The target is a WD domain, G-beta repeat protein from Strongyloidea.

Target sequence: MVRVSPDGALFASASNDQSIIVWALQSKSVKATLREHEHVVECVEWAPDSALAPIRTEAGHKANGDLGAGPTHVVVSGSRDKMIKIWDALSGTVLFSLIGHDNWVRGLRFHPRGKFLVSVADDKTLRVWDLAQRRCAKTIDAHQHFVTSVGE

Starting binder sequence: NKEEELEELIFVIEILVMAFESFMPGSKEDKEELEESMSKYVEMFDESDEDYEEILEKFLEKFVELAKEFGYSKKEIKIIKKIFKELKQ

Computed backbone of the complex, before any changes:
């Protein structure tokens, strides 16, 4: 349930109240609370450094901001609300969402070179997401006997 | 290069385990043992002169063998192979 950031400075935990809490590891103080999911958060992962560039591109970090580099600490979350959300973990804001699963999102993993995110959900699909384009690039349907009248 | 291939192998292992946990509910102990056994294959690749494709095929064979030992059905094993095939590309 708890995930440590790649630099070891922060950790993220999912709360039963539909939020994600980002903590500073050394001080054990709350850094941000992520509250946009509409249901229980099932999975949380930190983006590797290699994923920051495509995520910044999709989040539009070329617009007029003097802030420069864009988010430095990124969390992704999957929820029973069927949504995947990508967050700036320091500001607590949603950068964008990945929509397409038809049931609870159970797991998430980043590709090590950062261009893709893989998700699995109770709709019995595995999806590969292109982060820079904010779209599902591939769907692998795991059901041989999945019937649409069951589990909807 | 070998470092990138190792990262890809670890990623494939993580994805297969994650899909296994999500699509095929089983004992937590079985999944942890499966994960530990697959970690040894990563070590074999690091120590081996074998081609990455050969290691991947051995990995799939071992993963299927362990899944059968844990009592997973032929249908479940077919899904594992389908996921592996898609990730390989």
């Amino acid at each position: 349930m708890v995930r440590v950031s790649p630099d070891g400075a922060l950790f993220a935990s999912a709360s039963n109240d539909q939020s994600i809490i980002v903590w500073a590891l050394q001080s054990k103080s709350v850094k941000a609370t992520l509250r946009e999911h509409e249901h229980v958060v099932e999975c949380v992962e930190w983006a590797p450094d290699s994923a920051l560039a495509p995520i910044r591109t999709e989040a539009g970090h070329k617009a007029n901001g003097d802030l420069g580099a864009g988010p430095t600490h990124v969390v992704v979350s999957g929820s029973r609300d069927k949504m995947i959300k990508i967050w700036d973990a320091l500001s607590g804001t949603v950068l964008f969402s990945l929509i397409g699963h038809d049931n609870w999102v159970r797991g998430l993993r980043f590709h090590p070179r950062g261009k893709f995110l893989v998700s699995v959900a109770d709709d019995k699909t595995l999806r590969v997401w292109d982060l820079a384009q904010r779209r599902c690039a591939k769907t692998i349907d795991a059901h041989q006997h999945f019937v649409t009248s069951v589990g909807e | 290069n070998k470092e990138e291939e190792l990262e890809e192998l670890i990623f494939v292992i993580e994805i297969l385990v994650m899909a296994f946990e999500s699509f095929m509910p089983g004992s937590k102990e079985d999944k942890e043992e499966l994960e530990e056994s697959m970690s040894k294959y990563v070590e074999m690749f690091d120590e081996s002169d074998e081609d990455y494709e050969e290691i991947l095929e051995k990995f799939l064979e071992k993963f299927v063998e362990l899944a059968k030992e844990f009592g997973y059905s032929k249908k479940e094993i077919k899904i594992i192979k389908k996921i592996f095939k898609e990730l390989k590309q």

Nothing was measured at the bench: all structures and effects on binding below were predicted by a model.

## Mutant 1: F11L

In the F11L mutant, predicted recognition of the target was poorer than in the reference, the best design so far. Phe11, on binder helix 1, had rested against the target's Phe110, His111, Pro112 and Val118. With leucine, the binder could not be placed reliably, suggesting that this patch needed a broad aromatic ring. The starting design remained the reference.

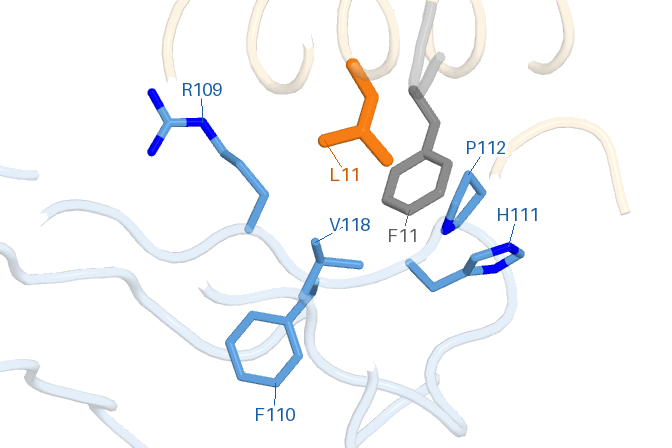
F11L, with the old side chain in gray, the new in orange, and target residues Arg109 to Pro112 and Val118 in blue. These views use one predicted model apiece and draw its polar contacts as dashes; the text follows the consensus of the predictions, so the two can differ.

## Mutant 2: I79V

I79V seemed to leave predicted affinity intact. On binder helix 4, valine touched the target's Ala142 just as isoleucine had, so the extra methylene group appeared dispensable. The swap was not kept.

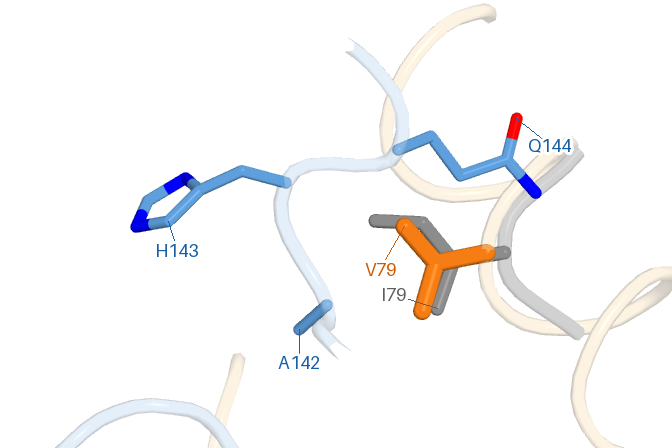
I79V beside target residues Ala142, His143 and Gln144.

## Mutant 3: E14D

Following E14D, computed affinity was maintained. Glu14 on helix 1 had only grazed the target's Arg109, whereas the shorter aspartate settled against it. The closer contact brought no evident benefit, and Glu14 stayed.

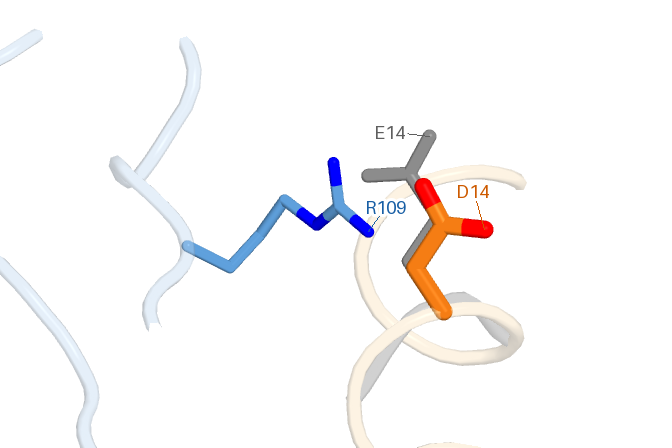
E14D beside the target's Arg109.

## Mutant 4: E8D+A19I+E86D

E8D+A19I+E86D was predicted to bring no change from the reference. On helix 1, Asp8 kept the salt bridge to the target's Arg113 but lost glutamate's hydrogen bond to His111. Ile19 reached the target's Leu126, where alanine had merely brushed Val120. On helix 4, Asp86 still paired with the target's Lys138 but no longer touched Ile140. Gains and losses may have cancelled, and none of the swaps was retained.

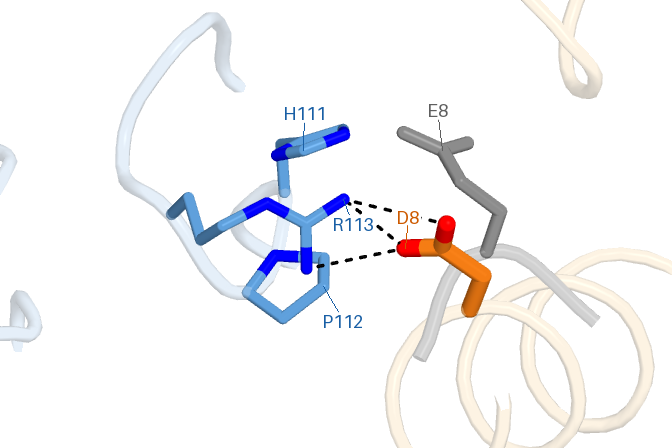
E8D with target residues His111, Pro112 and Arg113.

## Mutant 5: E8Q

In the E8Q mutant, modelled recognition matched that of the reference. Neutral glutamine gave up both the salt bridge to the target's Arg113 and the hydrogen bond to His111, barely reaching either. These exposed polar interactions probably contributed little, as is common where water competes for them. Glu8 was left in place.

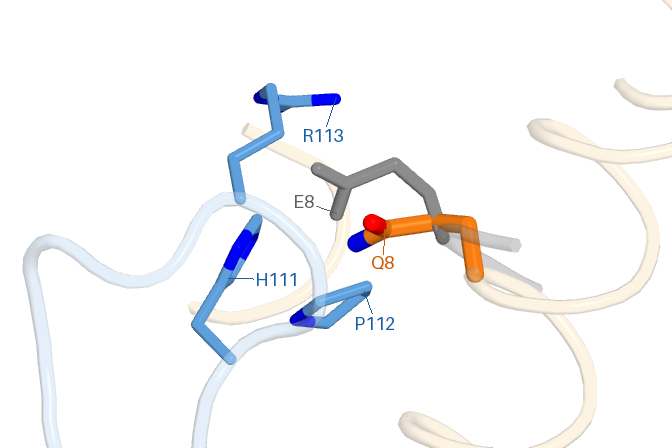
E8Q near target residues His111, Pro112 and Arg113.

## Mutant 6: K75T

K75T appeared to leave computed affinity unaltered. Threonine on helix 4 lay against the target's His145, which lysine had scarcely touched. That added contact was apparently too little to matter, and the reference stood.

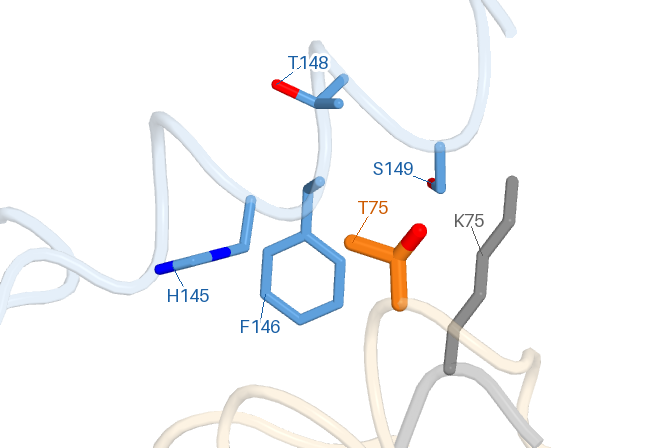
K75T with target residues His145, Phe146, Thr148 and Ser149.

## Mutant 7: E86V

After E86V, predicted affinity rose above that of the reference. Glu86 had formed a salt bridge with the target's Lys138 and leaned on Ile140, while valine packed against both. A nonpolar group plausibly suited the isoleucine and the hydrocarbon stem of the lysine better than a carboxylate did. Helix 1 contacts also shifted: Glu4 and Glu7 engaged the target's Arg113, and Phe11 traded Val118 for Phe116. Those shifts had also occurred in mutant 4 without a net gain, which pointed to the valine itself. This mutant became the reference.

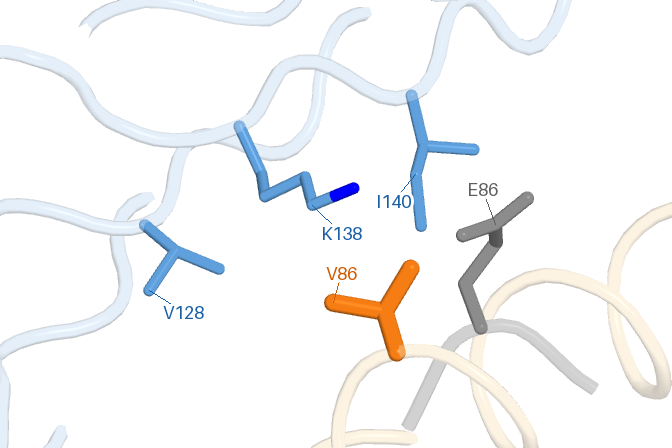
E86V with target residues Val128, Lys138 and Ile140.

## Mutant 8: F11Y

F11Y was a predicted regression from the reference. Tyrosine still met the target's Phe110, His111 and Pro112, but touched Val118 in place of Phe116. The binder's Glu4 and Glu8 lost packing against Arg113 and His111, respectively, although Glu14 gained a salt bridge to Arg109. Aromaticity alone was evidently insufficient, perhaps because the hydroxyl was poorly accommodated in a largely nonpolar site. Phe11 was retained.

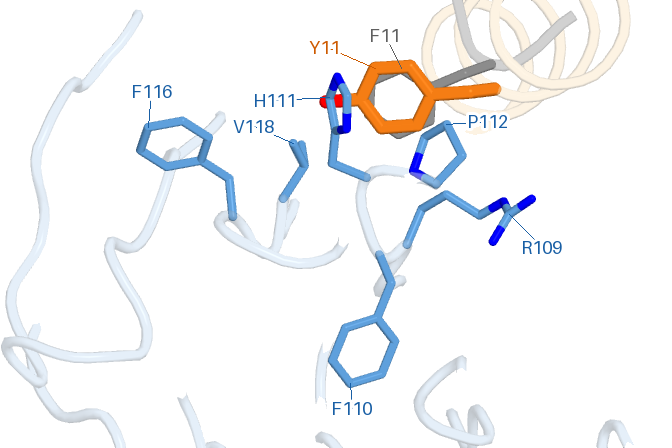
F11Y among target residues Arg109 to Pro112, Phe116 and Val118.

## Mutant 9: I15V+L56A+K75H

In the I15V+L56A+K75H mutant, predicted recognition improved over the reference. Val15 on helix 1 preserved isoleucine's contacts with the target's Arg109 and Val118, and position 56 on helix 3 had no lasting target contact before or after. Unlike lysine, His75 hydrogen-bonded to the backbone of the target's Ala142 and His143 and lay against His143 and Gln144.

A compact ring able to donate and accept hydrogen bonds is a plausible partner for a loop backbone, but no mutant separated its effect from those of the other swaps. All three were carried into the new reference.

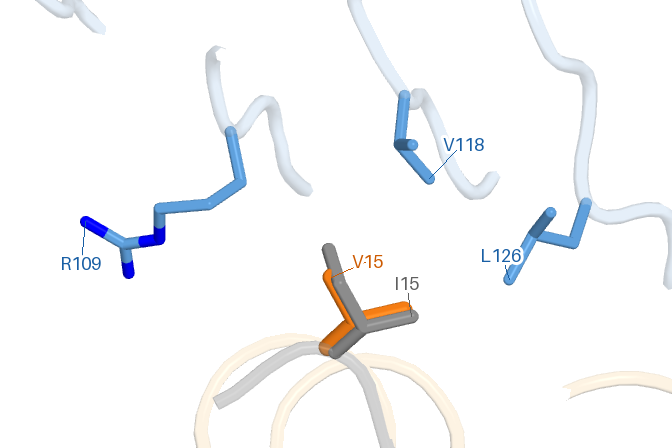
I15V with target residues Arg109, Val118 and Leu126.

## Mutant 10: K74E

K74E seemed to preserve modelled affinity. Neither lysine nor glutamate at this helix 4 position made steady contact with the target, which probably explained the tolerance of a charge reversal. The binder's Glu14 slipped off the target's Arg109 at no apparent cost. The swap was dropped.

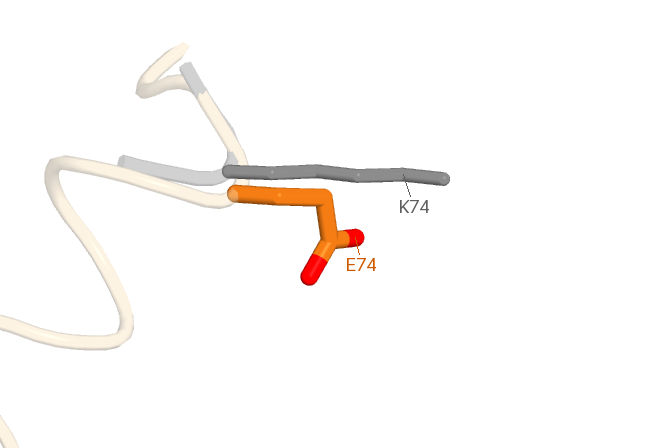
K74E, with no target residue near enough to be drawn.

## Mutant 11: A67M

With A67M, computed affinity increased relative to the reference. Position 67 on helix 3 made no steady target contact with either side chain, and the binder's Glu4 and Leu87 lost touch with the target's Arg113 and Phe116, respectively. The contacts therefore did not explain the gain, though methionine may have improved packing within the binder. This mutant became the reference.

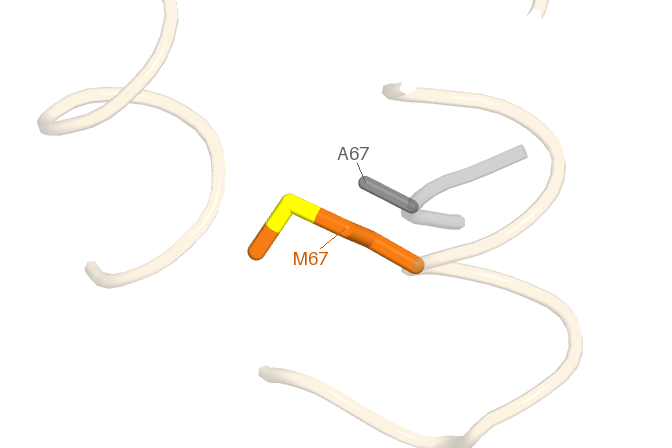
A67M, with no target residue within drawing range.

## Mutant 12: F23W

F23W marked a predicted step back from the reference. Phe23 on helix 1 had nestled among the target's Val120, Lys124, Thr125, Leu126 and Ala142. Tryptophan kept these partners and added a hydrogen bond to the Ala121 backbone. However, the binder's Ser22 lost contact with Val120, and His75 with Gln144. The bulkier indole may have displaced its neighbors, outweighing both the new bond and renewed contacts of Glu4 and Glu7 with the target's Arg113. Phe23 stayed.

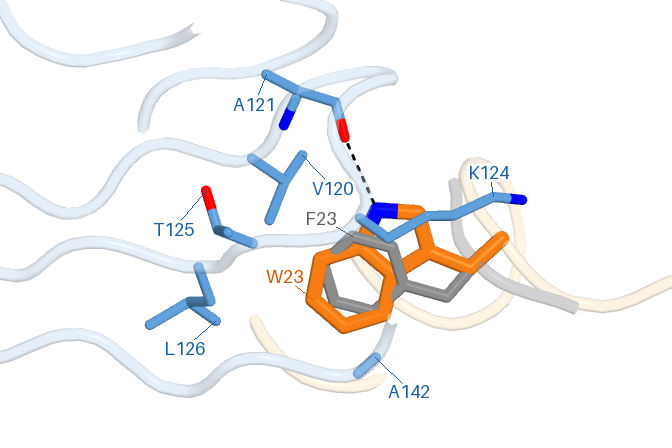
F23W among target residues Val120, Ala121, Lys124 to Leu126 and Ala142.

## Mutant 13: F11T+F23W+K78Y

In the F11T+F23W+K78Y mutant, predicted recognition was far poorer than in the reference. Phe11 had spanned the target's Arg109 to Pro112, Phe116 and Val118, but threonine reached only Pro112, and the binder's Glu8 lost its hydrogen bond to His111. Trp23 repeated the pattern of mutant 12, while Tyr78 on helix 4 only skimmed the target's Val147, where lysine had made no steady contact. Because F23W alone had cost less, removal of the Phe11 ring probably deepened the loss, although F11T was not isolated. All three swaps were discarded.

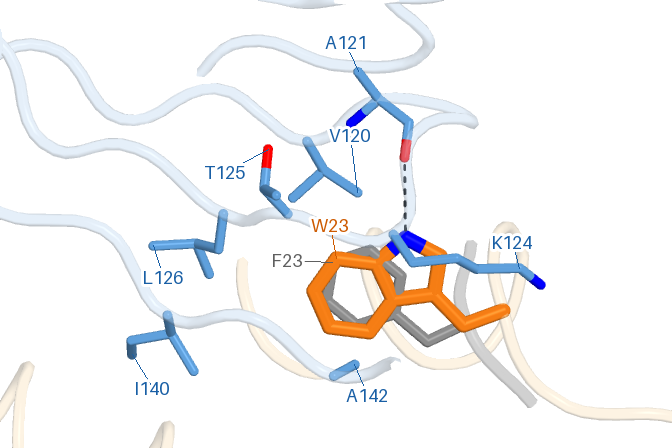
F23W with target residues Val120, Ala121, Lys124 to Leu126, Ile140 and Ala142.

## Mutant 14: I79V

I79V, now made in the current reference, appeared to leave predicted affinity where it was. Valine again preserved the contact with the target's Ala142, so either branched side chain seemed adequate. Ile79 was retained.

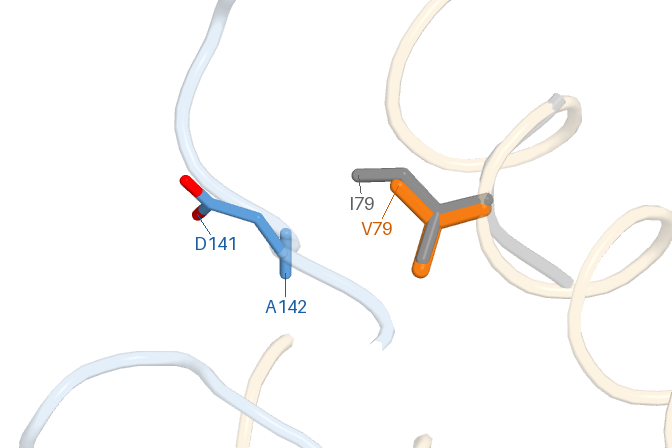
I79V beside target residues Asp141 and Ala142.

## Mutant 15: F20M

Following F20M, modelled affinity increased over the reference. Neither residue at this helix 1 position held a steady target contact, but the binder's Glu4 regained its contact with the target's Arg113, and Glu7 formed a salt bridge to it. Flexible methionine may have let the helix settle differently, although the contacts alone did not establish a cause. The swap was kept.

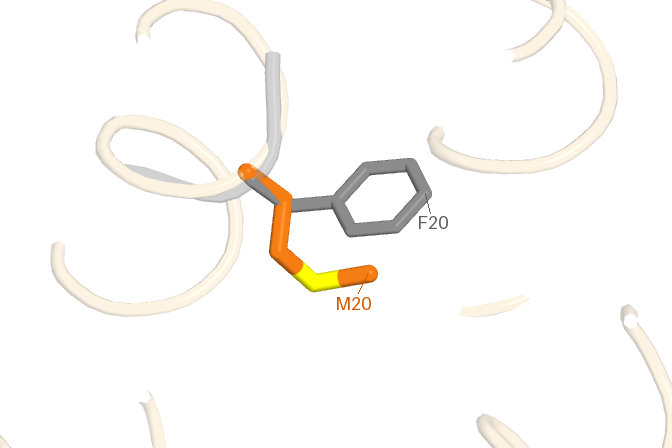
F20M, with no target residue close enough to appear.

## The resulting design

The best design carried I15V+F20M+L56A+A67M+K75H+E86V. It was predicted to bind far better than the starting design, with a confidently modelled interface.

Final binder sequence: NKEEELEELIFVIEVLVMAMESFMPGSKEDKEELEESMSKYVEMFDESDEDYEEIAEKFLEKFVELMKEFGYSKHEIKIIKKIFKVLKQ

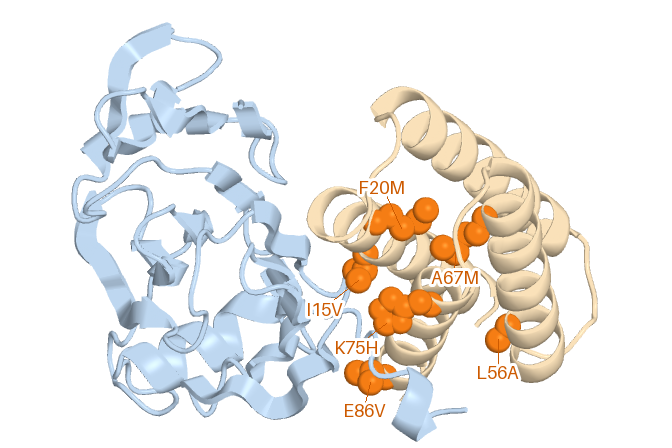
The final complex, with the target in pale blue, the binder in pale orange and side chains that differ from the start as orange spheres.

## What the predictions favored

The predictions favored a largely nonpolar interface carried by binder helices 1 and 4. Phenylalanine was preferred at position 11, against the target's Arg109 to Pro112 and Phe116, and at position 23, against Val120, Lys124 to Leu126 and Ala142. Between them, Val15, Met18 and Ser22 covered the target's strands, although the last two were never varied.

On helix 4, valine was favored over glutamate at position 86, beside the target's Lys138 and Ile140, and either isoleucine or valine served at 79. Ile83 and Leu87 added nonpolar contacts, while His75 offered a hydrogen bond to the target's His143 backbone, with an individual benefit that remained unproven. Acidic binder residues faced the target's Arg113, but the charge at position 8 was dispensable. Away from the interface, methionine was favored at 20 and 67.

The changes to avoid, by these predictions, were a smaller or hydroxyl-bearing side chain at position 11 and a bulkier ring at 23, even one that added a hydrogen bond.